# Refining a minibinder against a phage tail assembly chaperone

The binder covered a mostly helical surface on a phage tail assembly chaperone from Xanthomonadales, with a strand region at one edge. That surface mixed hydrophobic side chains and glycines with polar and charged groups. The binder was a 91-residue miniprotein that faced it with its first, fourth and fifth helices.

Target sequence: MFKIEPNPTFPATITVVGQGREQTLEVVYKHHTLEEYEALLNDIHEGRKTAIEAALELTESWNADMELSAETLDRLQKVQPGCVGLIIGAFGQELMVARKGN

Starting binder sequence: MKKVEKWLRENLEKLTELIAKAFDYGKGKEAYDYITSHFSQEEVVDFLEEAFKEDPAKMALIEYLKETKKPGVAAFLFLYYIGNFLQKLSQ

Structure prediction before any mutation:
Amino acid sequence: MFKIEPNPTFPATITVVGQGREQTLEVVYKHHTLEEYEALLNDIHEGRKTAIEAALELTESWNADMELSAETLDRLQKVQPGCVGLIIGAFGQELMVARKGN
Amino acid sequence: MKKVEKWLRENLEKLTELIAKAFDYGKGKEAYDYITSHFSQEEVVDFLEEAFKEDPAKMALIEYLKETKKPGVAAFLFLYYIGNFLQKLSQ
Repeated sequence: MFKIEPNPTFPATITVVGQGREQTLEVVYKHHTLEEYEALLNDIHEGRKTAIEAALELTESWNADMELSAETLDRLQKVQPGCVGLIIGAFGQELMVARKGN
Repeated sequence: MKKVEKWLRENLEKLTELIAKAFDYGKGKEAYDYITSHFSQEEVVDFLEEAFKEDPAKMALIEYLKETKKPGVAAFLFLYYIGNFLQKLSQ
């Protein structure tokens, strides 16, 4: 059966390179429309939302060795600069691919 | 296109830090302005299209970046793609 409504979550894999290593981060994203994603990015740009807040809105769970939370994302920003931004941007890639795949 | 790649390679560490701060601490406008003071968005995007032409997922989002009228979206995606290229170089 073809489903018009999207699944409430979907998986993604993010490649992170740094500190002389390459790791993959498996995430489960919550579904959002393109309009919702655009509003999120604009909120970051205008200073109404932090990167951590945005990542939490997009992400249901991950396979990191700590539970997903504002505290663990703050730790991630400090030890792997830019990685929270990769999580946010990779959602956009998945959104565009999923739309083409429908 | 050759000039953009050379500049990115010569400034790898500086740009990597700049983009990380842009993402993590809301400095996206500053990072965008710095990069576009050296090369126009169009010049950099043309380079990124060539760099990622074999990656359909990245190409789909680049096409969206070129079409969007929303400055915050454009700036974020622009920096996201430069960051991805710099990450490739650091391997």

Every structure and every effect on binding described here came from computation, not experiment. Each round made one or two replacements in the template, meaning the best design so far, and compared the variant with it.

## The middle of helix 5 and its flanks

Round 1 combined A60L and Y80N. Binder A60 only grazed target M96 and K100, while Y80 lay against target L86, G89 and Q93 and hydrogen-bonded to Q93. The variant was predicted to associate far less readily than the template and was dropped. L60 rested on target M96, but N80 scarcely reached the target, and binder Q87 lost its hydrogen bond to the backbone of target V17. The missing ring was a plausible cause, though this pair could not separate the two replacements.

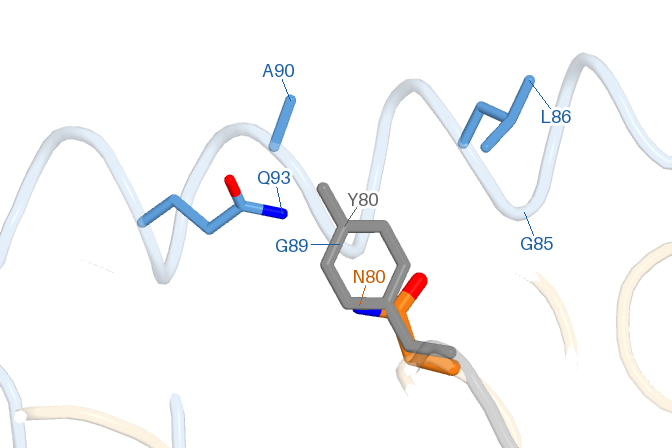
Y80N near target G85, L86, G89, A90 and Q93, with the old side chain in gray, the new one in orange and target residues in blue. Each close-up shows one of several predicted models, with close polar atoms joined by dashes; a bond that most other predictions lack is treated as absent in the text.

Round 2 made Y80S alone, replacing the same tyrosine over target L86, G89 and Q93. Carrying it, the binder was expected to attach far less firmly, so the template stayed. S80 merely brushed target G85 and G89. Glycine has no side chain and leaves a shallow hollow on a helix. Tyrosine could probably fill that hollow while reaching target Q93 with its hydroxyl, and serine was too short for either job.

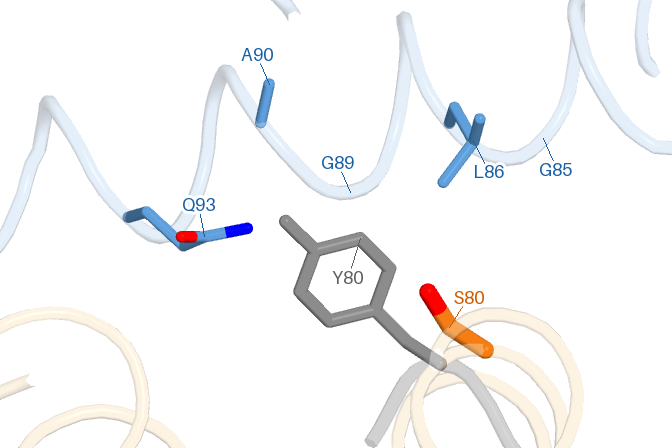
Y80S beside target G85, L86, G89, A90 and Q93.

Round 3 paired F23D with N84Y. Binder F23 sat on target G85, and N84 lightly touched target L86. The computed interface came out worse than the template's, and neither replacement was kept. D23 met target A51 and hydrogen-bonded to Q77, but neighboring binder D24 lost its hydrogen bonds to target Q77 and G82. Y84 gained no closer contact. Trading a ring for a charge beside a glycine may have been costly, although F23D was never tested alone.

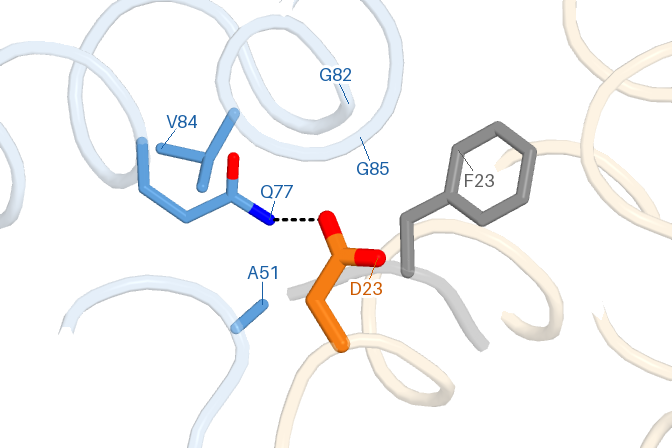
F23D among target A51, Q77, G82, V84 and G85.

Round 4 made S37G in helix 2, where the serine had no steady target contact. Once it was introduced, the modelled interaction persisted essentially unaltered, and the template stayed. G37 made no steady contact either, consistent with a position outside the interface.

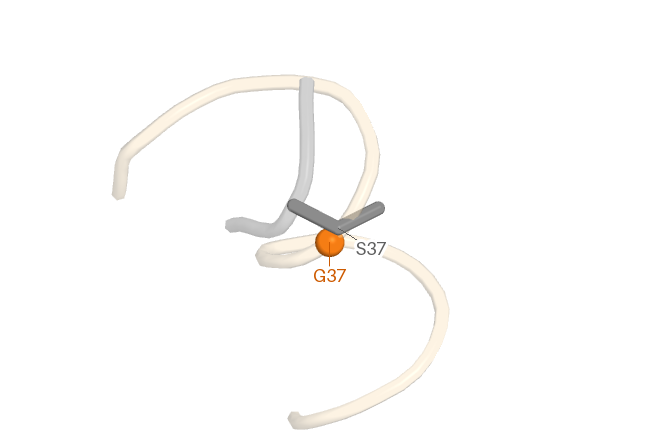
S37G, with no target residue near enough to be drawn.

## Helix 4 and the start of helix 5

Round 5 combined Y64F and G72H. Binder Y64 leaned on target L34, E38 and M96 and hydrogen-bonded to E38, while the backbone of G72 bonded to target N42. This variant was predicted to associate less readily and was set aside. F64 kept the ring contacts but had no hydroxyl to offer target E38, and H72 lay against target H45 without the bond to N42. Either lost hydrogen bond could have contributed.

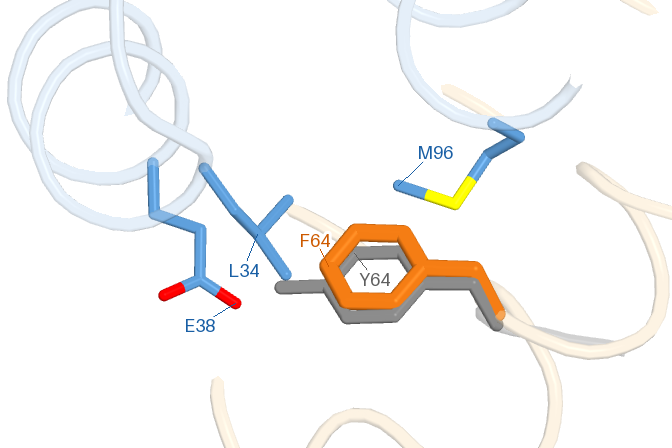
Y64F next to target L34, E38 and M96.

Round 6 brought G28I and A57S. Binder G28 had no steady contact, and A57 skimmed target Q93 and V97. With both, the binder was expected to attach more firmly, and this design became the template. I28 just reached target I44 and H45, and S57 lightly touched Q93. Elsewhere, binder L77 settled on target L41 and binder Y81 hydrogen-bonded to target Q93. The direct contacts were too faint to explain much, so the benefit may have come from a steadier helix 2 or a small shift in seating.

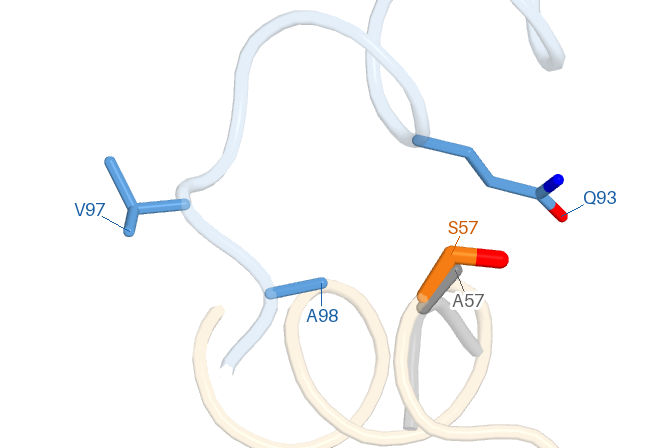
A57S near target Q93, V97 and A98.

Round 7 made G72A and G83F, both in helix 5. In this template, binder G72 only brushed target L41, N42 and H45, and G83 had no steady contact. The computed interface was better, and both replacements were carried forward. A72 fitted against target N42 and H45, F83 covered target G82 and L86, and binder A60 now rested on target M96 and K100. The recent contacts of binder L77 and Y81 disappeared, as did a bond from binder Q87 to target T15. Replacing glycines can both stabilize a helix and fill empty space, which probably outweighed those losses, though neither replacement could be credited alone.

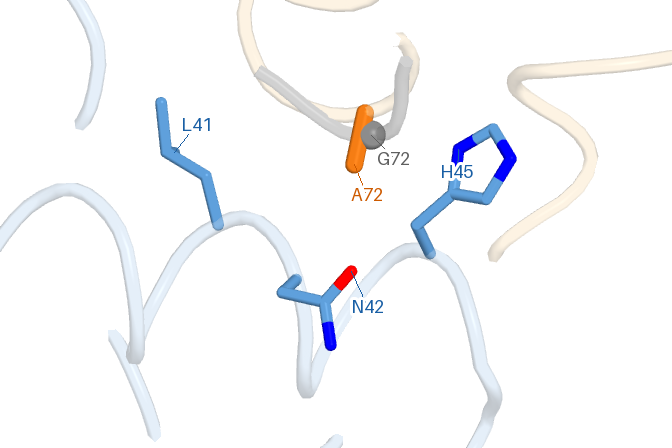
G72A facing target L41, N42 and H45.

Round 8 tried A60L by itself, at the alanine now resting on target M96 and K100. After its introduction, the predicted interaction remained about as strong, and the alanine was retained. L60 additionally reached target V97, while binder E63 lost a salt bridge to target K100. The two effects may have offset each other. The result also pointed toward Y80N as the trouble in round 1, although the template had since changed.

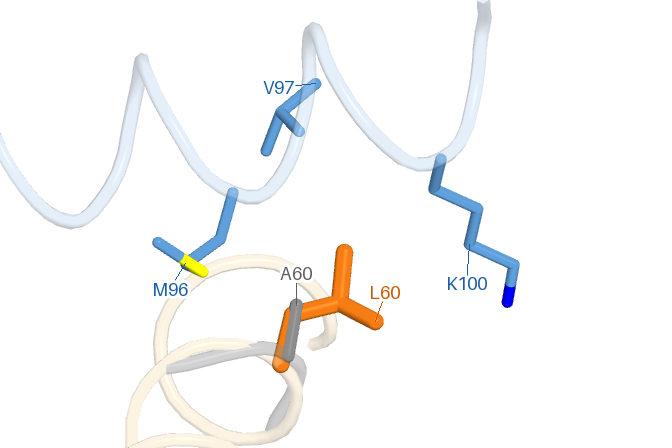
A60L against target M96, V97 and K100.

Round 9 made E67Q, at a glutamate that grazed target R99. The variant was predicted to associate about as readily as the template and was not adopted. Q67 had no steady contact, and target K100 lost its contacts with binder A60 and E63. These interactions at the rim apparently counted for little, as is common for charges exposed to water.

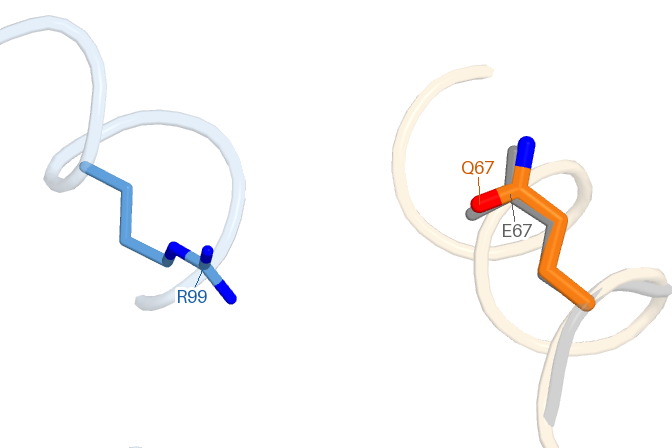
E67Q near target R99.

## Helix 1 and the borders of the site

Round 10 introduced D24N. Binder D24 lay against target Q77, bonded to it through a backbone group, and also hydrogen-bonded to the backbone of target G82. Carrying the amide, the binder was expected to attach with much the same firmness, so D24 stayed. N24 bonded to the backbones of both target residues, suggesting that hydrogen bonding mattered more here than negative charge.

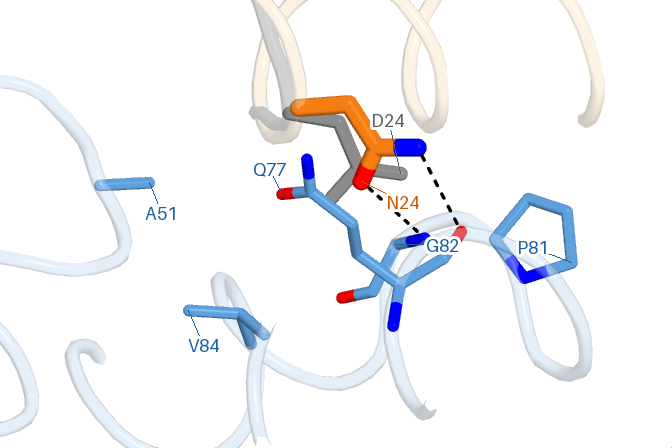
D24N among target A51, Q77, P81, G82 and V84.

Round 11 paired F47M with L61F. Binder F47 made no steady target contact, while L61 sat on target G92 and Q93. The computed interface was about equal to the template's, and neither was kept. M47 stayed clear of the target, and F61 covered the same residues as the leucine. This patch seemed to accept either hydrophobic shape.

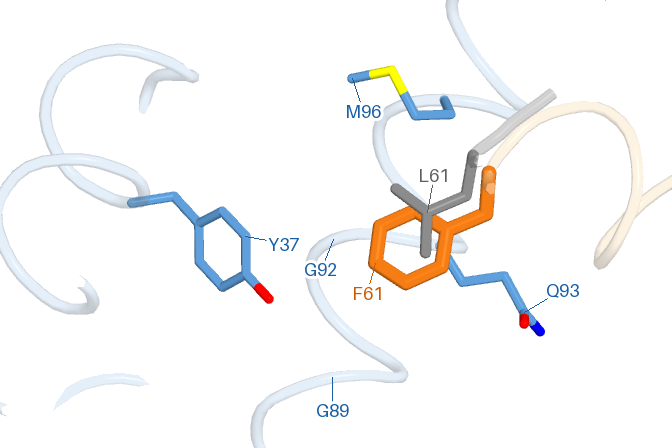
L61F beside target Y37, G89, G92, Q93 and M96.

Round 12 combined V73H and Q91K. Binder V73 nestled against target E38 and L41, and Q91 touched target V17 while hydrogen-bonding to E22. Once the pair was introduced, the modelled interaction weakened, and the variant was discarded. H73 kept the valine's contacts and bonded to the backbone of target E38, and K91 formed a salt bridge with target E22. However, binder K70 no longer lay against target E38. The larger histidine may have crowded that area, and new polar interactions must also repay the cost of shedding water.

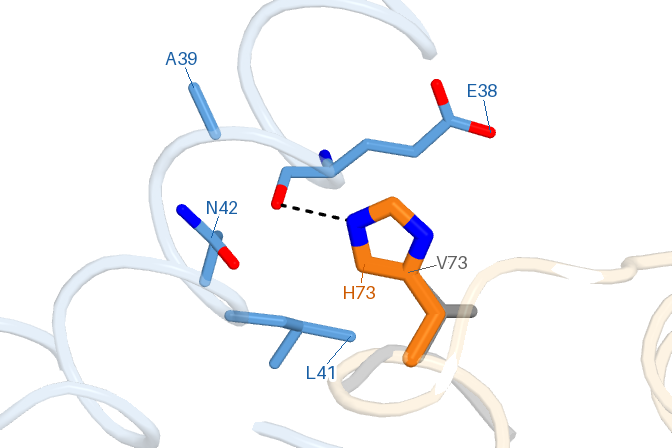
V73H near target E38, A39, L41 and N42.

Round 13 made K2S near the binder's amino terminus, where the lysine had no steady target contact. The variant was predicted to associate more readily and became the template. S2 had no steady contact either, so the contacts did not explain the gain.

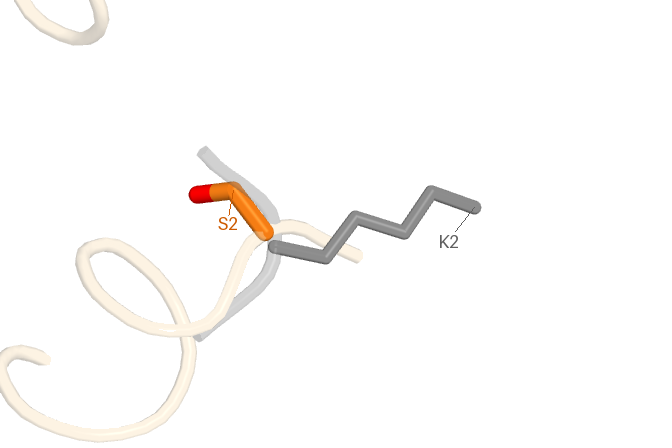
K2S, with no target residue close enough to be shown.

## Along helix 4

Round 14 made K66R, at another lysine without a steady target contact. With arginine there, the binder was expected to hold about as firmly, and the template stayed. R66 also stayed off the target. Binder Y64 gained contact with target E38, while binder L61 drew away from target G92 and M96, shifts with no apparent net effect.

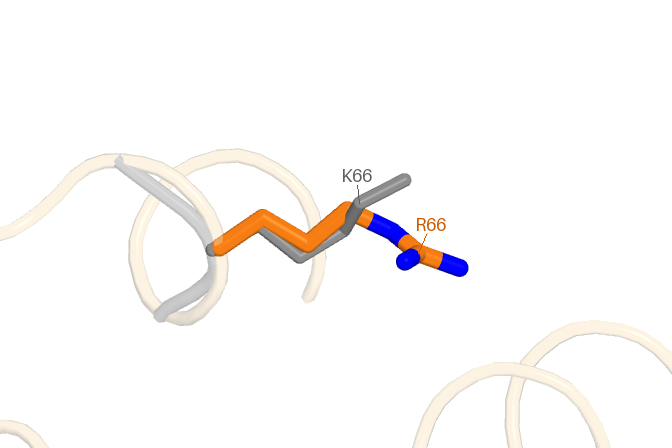
K66R, with no target residue within drawing range.

Round 15 tested A60L on the current template, where the alanine still met target M96 and K100. The computed interface was roughly equal to the template's, and A60 remained. As in round 8, leucine extended the contact to target V97. There was evidently room for a larger side chain but little reward for it.

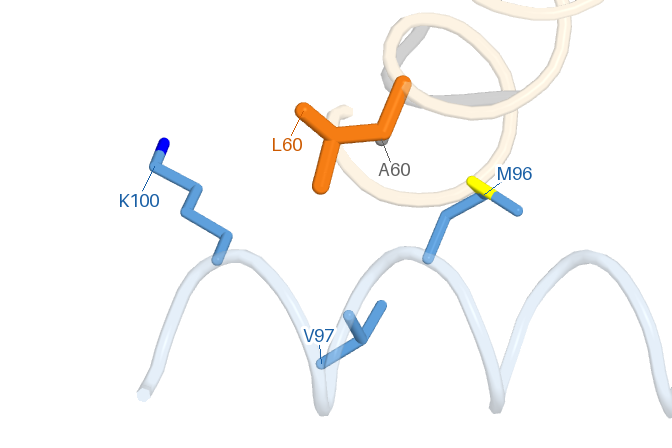
A60L alongside target M96, V97 and K100.

## The faces of helices 1 and 5

Round 16 made E17N, at a helix 1 glutamate with no steady target contact. After this replacement, the predicted interaction was largely unchanged, and it was not carried forward. N17 did not engage the target. Binder Q91 lost its hydrogen bond to target E22, hinting that this peripheral bond was dispensable.

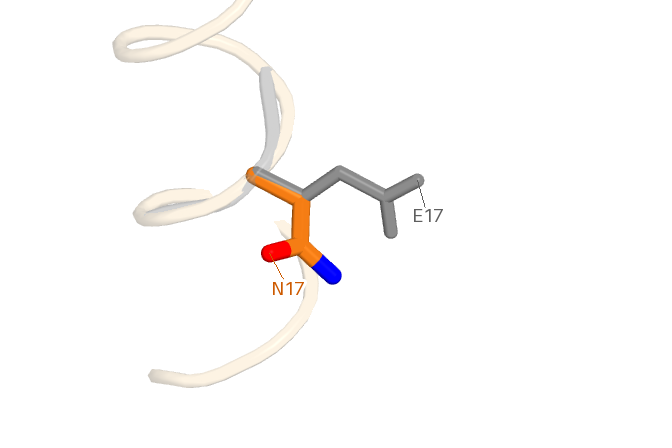
E17N, with no target residue near enough to appear.

Round 17 combined A20W and V73Y. Binder A20 rested on target P81, and V73 on target E38 and L41. The variant was predicted to associate less readily and was dropped. W20 still met only target P81, while Y73 additionally reached target Y37. Meanwhile, binder F23 lost contact with target G82, and binder A60 with target M96 and K100. Large rings in snug positions may have nudged the binder out of place. Both variants with a bulkier residue 73 fared worse, but each carried a second replacement.

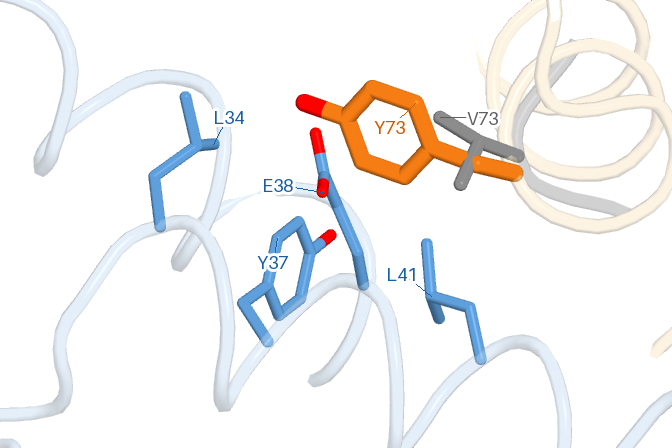
V73Y among target L34, Y37, E38 and L41.

Round 18 made Y80N alone, where the tyrosine covered target L86 and G89 and hydrogen-bonded to Q93. Carrying it, the binder was expected to attach less firmly, so Y80 stayed. N80 found a hydrogen bond to the backbone of target G85 but gave up the ring's contacts, and binder A60 and L61 slipped from target K100 and M96, respectively. As with serine, a small polar group apparently could not substitute for the tyrosine's breadth and reach.

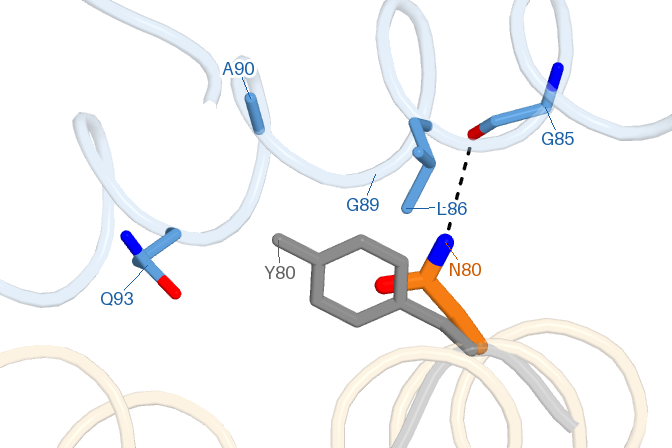
Y80N facing target G85, L86, G89, A90 and Q93.

Round 19 made I19V, at a helix 1 isoleucine with no steady target contact. The computed interface was about as good as the template's, which was retained. V19 also made no steady contact, and the slightly smaller side chain seemed to be tolerated.

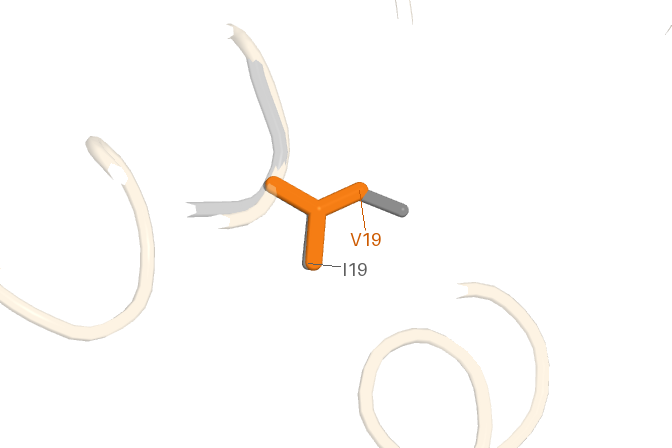
I19V, with no target residue close enough to be drawn.

## The resulting interface

The best design was the template from round 13, carrying K2S, G28I, A57S, G72A and G83F. It was predicted to bind far better than the starting design, with a confidently modelled interface in which binder S57 hydrogen-bonded to target Q93.

Final binder sequence: MSKVEKWLRENLEKLTELIAKAFDYGKIKEAYDYITSHFSQEEVVDFLEEAFKEDPSKMALIEYLKETKKPAVAAFLFLYYIFNFLQKLSQ

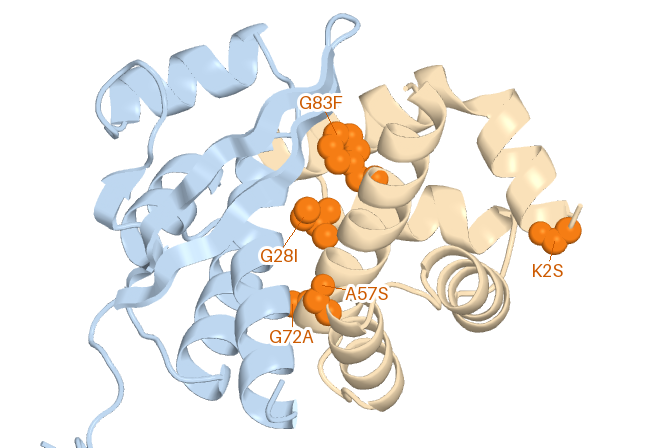
The final complex, with the target in pale blue, the binder in pale orange and the side chains that differ from the start as orange spheres.

The predictions favored broad hydrophobic side chains over the target's glycine-rich helix. The clearest case was binder Y80, covering target L86 and G89 and bonding to Q93. Around it, binder F23 and F83 covered target G82, G85 and L86, binder F76 met target L41 and I88, and leucine or phenylalanine served at binder position 61 over target G92. On evidence from paired replacements, compact residues suited binder positions 20, 72 and 73.

Polar partners framed this core: aspartate or asparagine at binder position 24 for target Q77 and G82, binder Y64 and K70 for target E38, and binder Q87 for the backbone of target V17. Extra bulk at binder position 60 brought no predicted gain, and charge pairs at the rim seemed to matter little. The predictions argued most strongly against a small polar residue at binder position 80. More tentatively, they argued against a charge at position 23, removing the hydroxyl at position 64, and putting rings at positions 20, 72 or 73.